The target was a DUF4228 domain-containing protein from Pentapetalae.

Target sequence: MGNCTAPQYKNNGADIDYLNYWPATANIIHLDGRLQEFKQPIKAIDILSQNPNCFLCSSESMFIGSQVPRLPEDEELQVGQIYFLMPLSKSQATLTLQELCSLAIKASSAISHVNNINWC

Starting minibinder sequence: SQLAVEKFAVLFAKKFVKEFADYVEPNSKLLVRLARKTQRKMKKQDKKFKKAKTAKERKKILEIIADILRALPKDYEEIKEEIRRRGGPNN

Structure prediction before any mutation:
Amino acid sequence: MGNCTAPQYKNNGADIDYLNYWPATANIIHLDGRLQEFKQPIKAIDILSQNPNCFLCSSESMFIGSQVPRLPEDEELQVGQIYFLMPLSKSQATLTLQELCSLAIKASSAISHVNNINWC
Amino acid sequence: SQLAVEKFAVLFAKKFVKEFADYVEPNSKLLVRLARKTQRKMKKQDKKFKKAKTAKERKKILEIIADILRALPKDYEEIKEEIRRRGGPNN
């Protein structure tokens, strides 16, 4: 029996609001850097049906030098997580430092646009 | 939710820079120094982000984080070229 659902970290300092409160949404960062949020569970296939020739990758599964970890289409996106849409052409690629930095920049965008998409 | 995404962006950048440091740690003193410098820059911005009181302050911090990340691949490749010229990753 495996009991490693997700890494947990806790900070008992004065700044616990930042570290102890994950977003209440599943977050998808699109190829162009747009943010899409869902407040309820959603399956990867529901995103991928609207985004042909892409796959999803969990930010927590991405490591330098590893193959891009493709999220199964039937998997449910987790609230409090960040996912990247990736072009399908990259599904067999190895993650380079440059690629990961580009993705991190998208996630840290200084001009984050709130996309208020209500597709519930 | 904008603030929540900004918090995740800072967290992801910080964890990524730590992963880069772990990735280069066994190989090259030059790359380790780059990684440590990058981590210090990122820790500084994380501390500022936690204390920021306005969206304008947070936007500026995220821009600086993006600049740090934008410079990293260039610096990495320059150091890799220097290592290649010296004949090995430990120089």

Nothing was measured in a lab, and every structure and effect described here was predicted computationally.

The first mutant changed the binder by Y76W, where a helix 3 tyrosine had rested on target L97. What followed was impaired predicted binding, so the starting design remained the running best. No reliable pose emerged, but the larger indole may have fitted poorly beside that leucine.

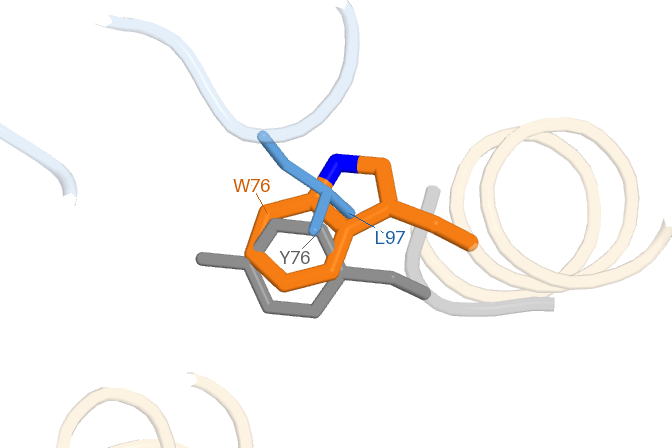
Y76W near target L97, with the old side chain gray, the new one orange and the target blue. Dashes in these pictures mark polar contacts in a single prediction; the discussion ignores those that don't recur across predictions.

L11I replaced a helix 1 leucine that lay against target Y18. Following the swap, the complex showed essentially unchanged predicted binding. The pose shifted and isoleucine found no steady partner, suggesting that the contact was dispensable. Like every mutant that merely tied, it was not carried forward.

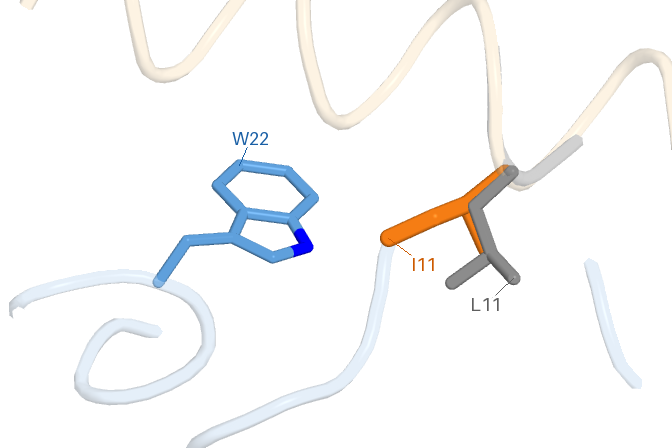
L11I near target W22, with the old binder laid onto the new pose.

A9E+Y23R altered two helix 1 residues that touched target S108 and I64, respectively. Carrying both, the binder was predicted to bind worse than the running best. Its placement was uncertain. Either new charge could have been costly against an uncharged partner.

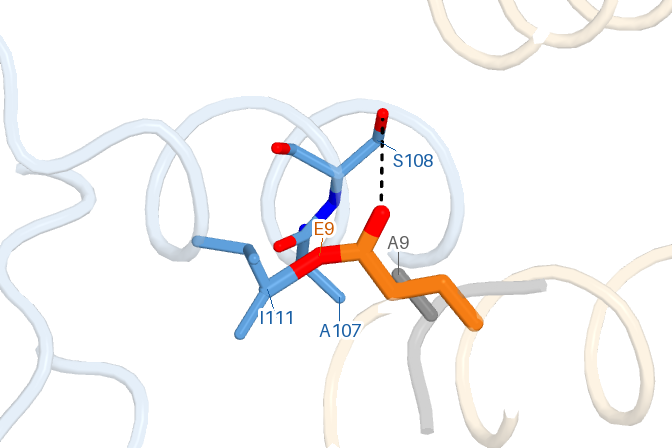
A9E near target A107, S108 and I111.

In helix 3, L62A+L69E replaced one leucine that grazed target S108 and another that sat on target A104 and I105. The pair greatly worsened predicted binding and left no dependable pose. Burying glutamate against nonpolar residues was a likely penalty, though neither swap was tested alone.

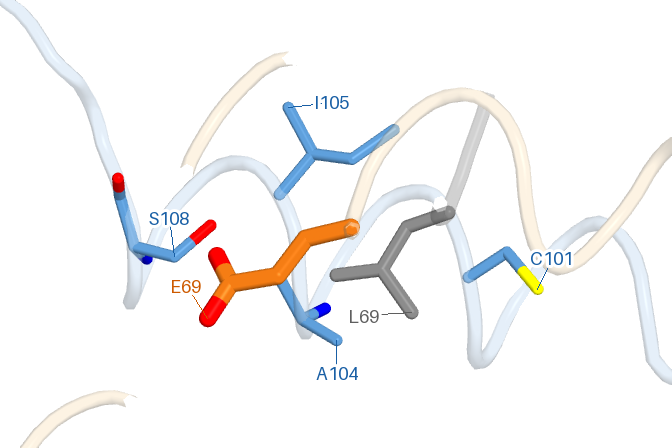
L69E laid onto the earlier pose, near target C101, A104, I105 and S108.

E19W+R70W put tryptophans where the binder's glutamate had leaned on target F63 and its arginine had brushed target I105. Owing to these swaps, the modelled complex weakened. With no trustworthy pose, crowding by the large rings was only a possible explanation.

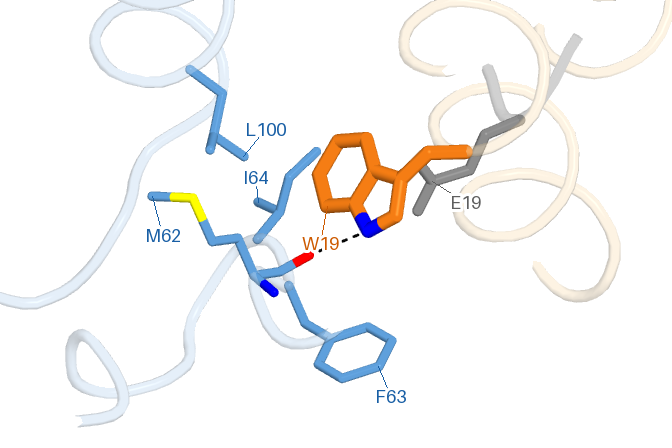
E19W near target M62, F63, I64 and L100.

Y76V shortened the helix 3 side chain covering target L97. After this swap, the binder showed a loss in predicted affinity and could not be placed reliably. Since tryptophan had also lost, the position seemed to prefer tyrosine's size and shape.

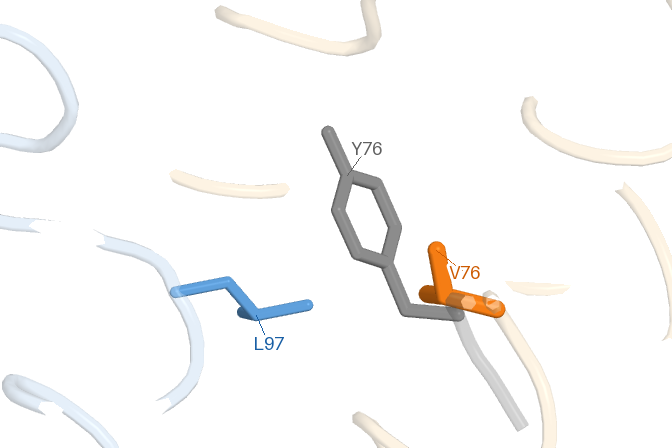
Y76V near target L97.

Helix 1 was changed by F8I+F20D, removing one ring from target P23 and I82 and another from target I64 and L97. Predicted binding suffered. In a shifted pose, binder I8 kept only target I82, binder D20 scarcely reached target I64, and binder V5, A9 and P73 lost contacts too. Reduced hydrophobic coverage was the likely cause.

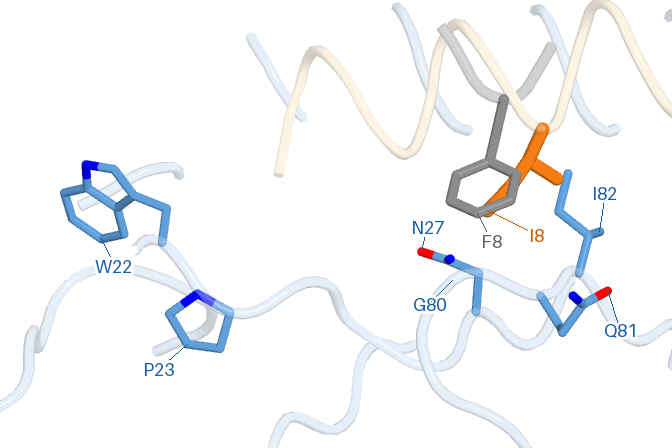
F8I near target W22, P23, N27, G80, Q81 and I82.

K15Y+I65Y replaced residues in helices 1 and 3 that had no steady target partner. Following these swaps, the complex showed impaired predicted binding. Binder Y15 only skimmed target Y18, binder Y65 stayed unengaged, and the pose moved, parting binder V5 from target L35. The rings apparently added bulk without useful packing.

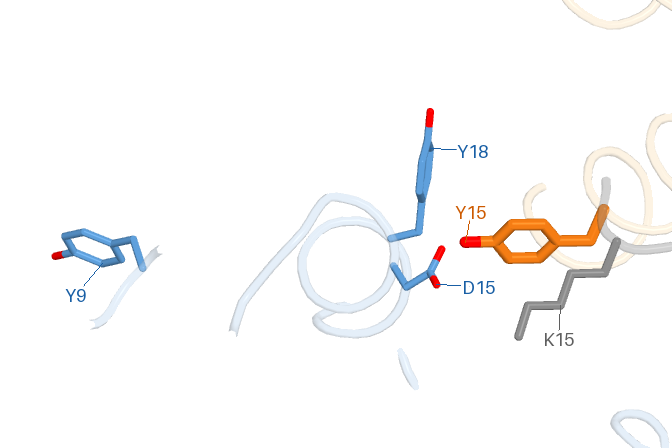
K15Y near target Y9, D15 and Y18.

F8I+L69P changed the binder's ring on target P23 and I82 and its leucine on target A104 and I105. Carrying both, the binder was expected to bind far worse than the running best. No credible pose resulted. Proline may have distorted helix 3, although its effect could not be separated from losing the ring.

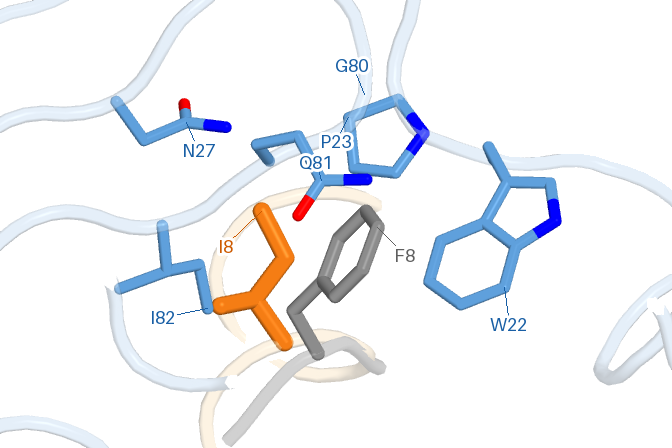
F8I laid onto the earlier pose, near target W22, P23, N27, G80, Q81 and I82.

L11F enlarged the binder leucine beside target Y18, a swap that tended to leave predicted binding alone. Phenylalanine settled against target W22 instead, apparently trading one aromatic neighbor for another of similar value.

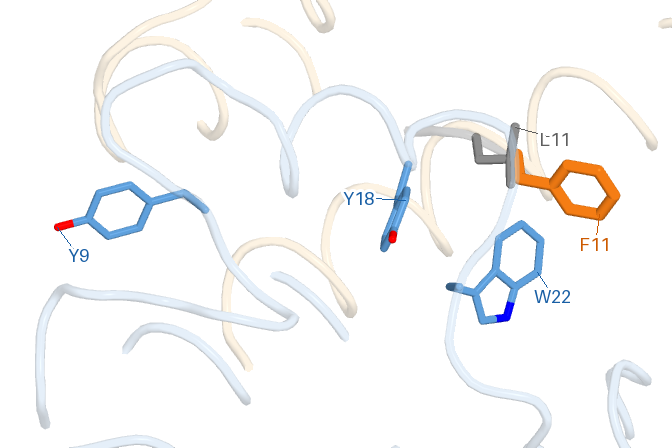
L11F near target Y9, Y18 and W22.

F20Y+F49M added a hydroxyl to the binder's ring on target I64 and L97 and replaced a helix 2 residue with no lasting target contact. Owing to the pair, the modelled complex weakened, and its geometry became uncertain. The hydroxyl may have suited the greasy patch poorly, or methionine may have disturbed the binder's own packing.

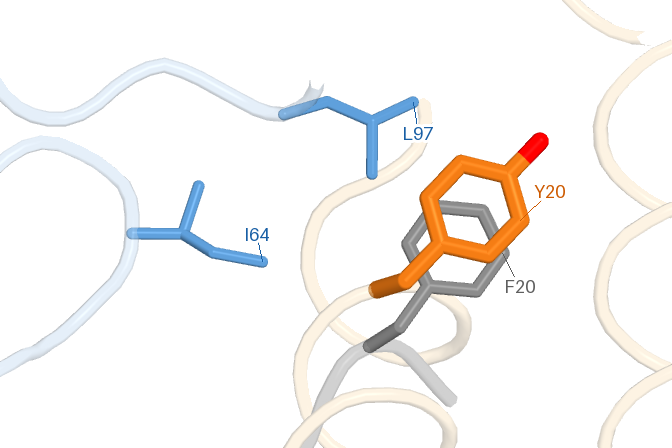
F20Y near target I64 and L97.

K15I+A66G replaced an unengaged binder lysine and a helix 3 alanine that lightly touched target I105 and S108. Afterward, predicted affinity was on a par with the running best. In a shifted pose, binder I15 met target C4, while binder G66 still grazed target I105. Helix 1 also gained target M1, G2 and A107 but lost target S59, so the changes may have cancelled out.

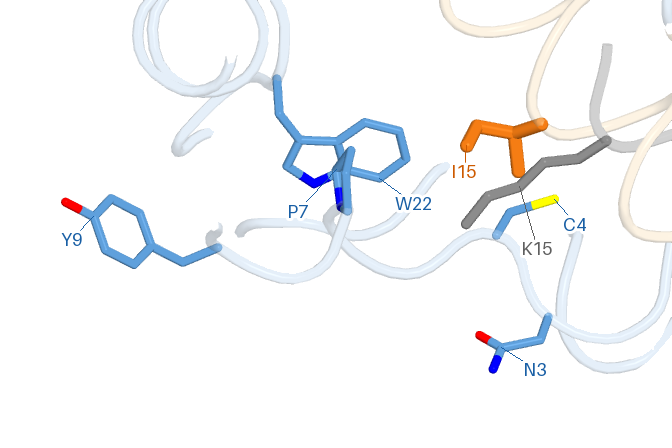
K15I near target N3, C4, P7, Y9 and W22.

The binder was changed by E63Q, at a helix 3 position without a steady target partner. There was no net effect on predicted binding. Glutamine was equally unengaged, so the charge there probably mattered little.

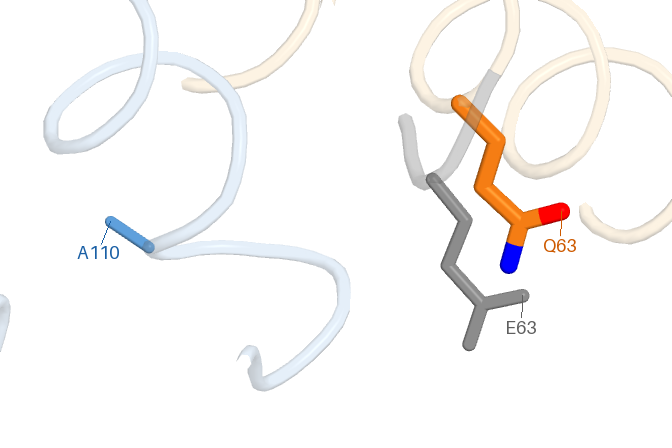
E63Q near target A110.

F16V shrank a helix 1 side chain lodged among target I64, L97, L100 and C101. Following the swap, the complex showed greatly improved predicted binding, and this mutant became the running best. Valine touched only target L100, and binder F20 lost target I64. However, binder F12 gained target L103, binder E19 reached target I64, and binder K15 hydrogen-bonded to the backbone of target M62. The bulky ring had probably kept its neighbors from settling against the target.

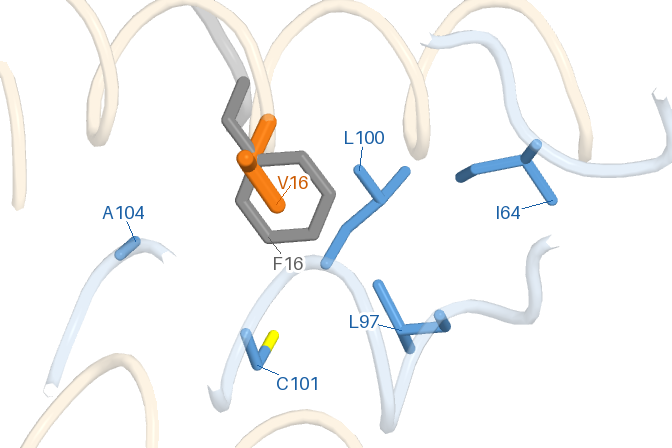
F16V near target I64, L97, L100, C101 and A104.

On the F16V background, Y23F removed the hydroxyl from a helix 1 ring resting on target I64. Carrying it, the binder was predicted to bind like the running best. Phenylalanine kept the contact, suggesting that the ring did the work.

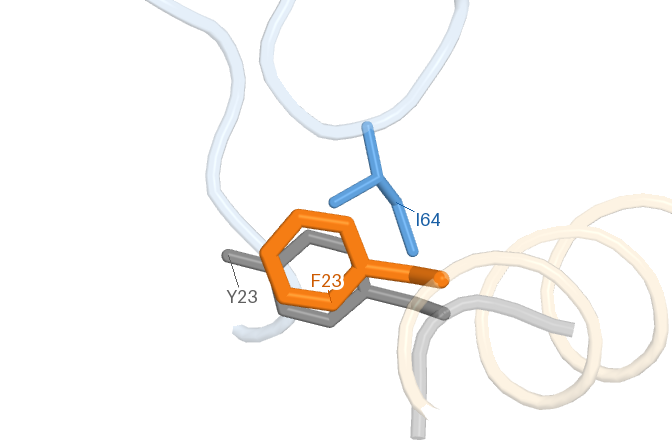
Y23F near target I64.

Q2L replaced a glutamine at the start of helix 1 that just reached target I111 and V114. It left predicted binding about where it was. Leucine packed against target I111, but that contact was perhaps too peripheral to matter.

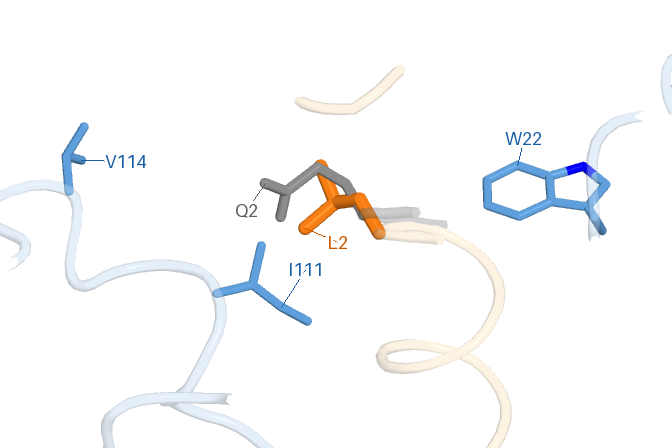
Q2L near target W22, I111 and V114.

In helix 1, E6L+A13K changed a glutamate lying on target I111 and an alanine grazing target A104. Owing to these swaps, the modelled complex weakened. Lysine packed against target A104 and hydrogen-bonded to target S108, but leucine had no steady partner. The pose shifted, and binder A9, F12 and L69 lost target A107, L103 and A104, respectively. The long lysine may have displaced more useful packing.

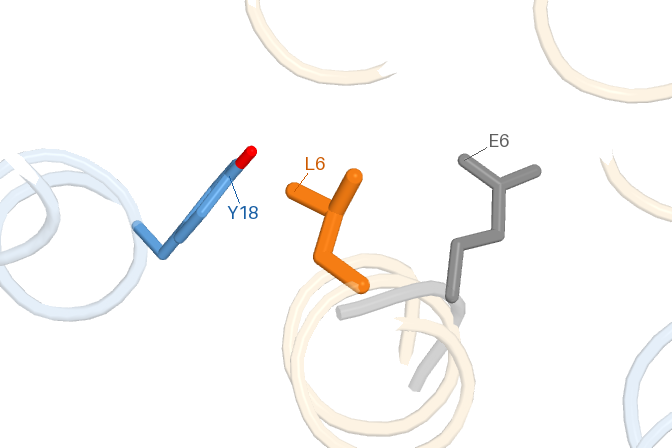
E6L near target Y18, with the old binder laid onto the new pose.

P73M replaced a helix 3 proline nestled against target L97, Q98 and C101. After the swap, predicted affinity roughly matched the running best. Methionine kept the latter two partners. Binder V16 and K59 reached target C101 and S112, respectively, and binder E77 hydrogen-bonded to target Q98, while binder A9 lost target A107. The gains and losses apparently balanced.

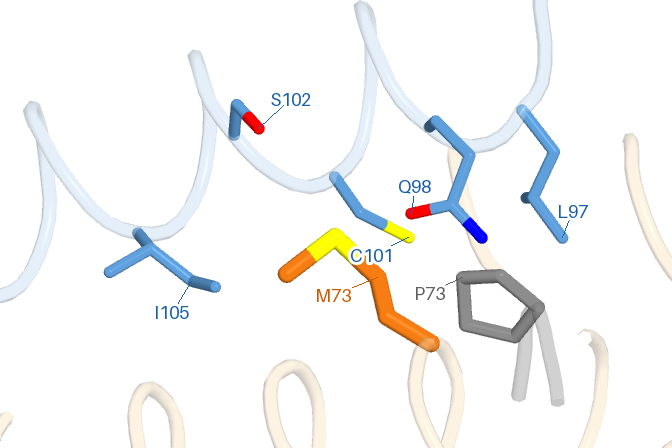
P73M near target L97, Q98, C101, S102 and I105.

Helix 1 was changed by V5K+E19D, where valine had touched target L35 and I111, and glutamate target F63 and I64. What followed was enhanced predicted binding, and both swaps were kept. Lysine retained target I111 and formed a salt bridge with target E37, while the shorter aspartate kept its partners and hydrogen-bonded to the backbone of target I64. Binder Q2 also bonded to the backbone of target I111, and binder K15 and F20 gained packing, though binder A9 lost target A107. Better polar pairing likely helped, but neither swap could be credited alone.

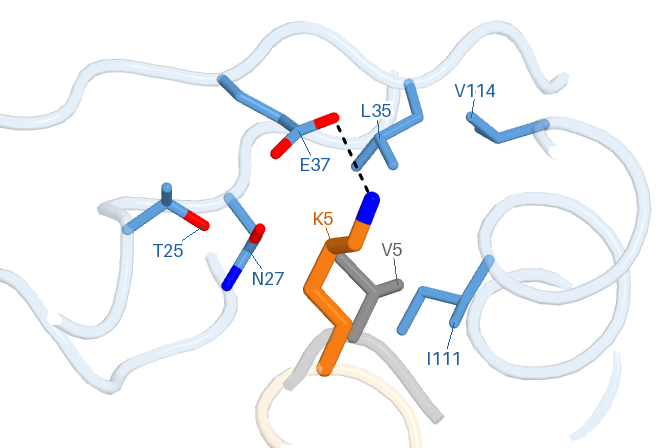
V5K near target T25, N27, L35, E37, I111 and V114.

The best design overall carried V5K+F16V+E19D and was predicted to bind far better than the start.

Final sequence: SQLAKEKFAVLFAKKVVKDFADYVEPNSKLLVRLARKTQRKMKKQDKKFKKAKTAKERKKILEIIADILRALPKDYEEIKEEIRRRGGPNN

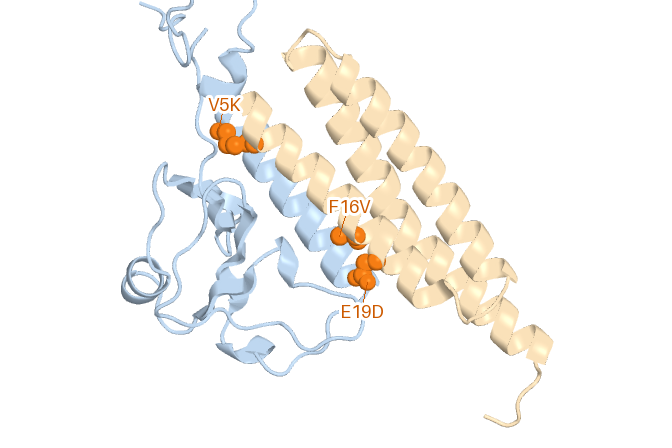
The final complex, with the target pale blue, the binder pale orange and the side chains from V5K+F16V+E19D as orange spheres.

The predictions favored a largely hydrophobic face on binder helices 1 and 3. On helix 1, aromatic F8 covered target A24, G80 and I82, F12 met target F84, L103 and A104, and F20 and Y23 shared target I64. Among these rings, a compact valine at binder position 16 gave the clearest gain despite touching less. On helix 3, L69 sat on target C101, A104 and I105, while L72, P73 and Y76 gathered around target L97. Around this core, the favored design paired binder K5 with target E37 and used binder Q2, K15 and D19 to hydrogen-bond to the target's backbone.

The predictions argued against phenylalanine at binder position 16 and tryptophan or valine at 76. Less directly, paired swaps warned against charge at binder positions 9, 13, 20, 23 and 69, proline at 69, and removing the ring at 8. Binder positions 2, 11, 63 and 73 tolerated the swaps tried without benefiting from them.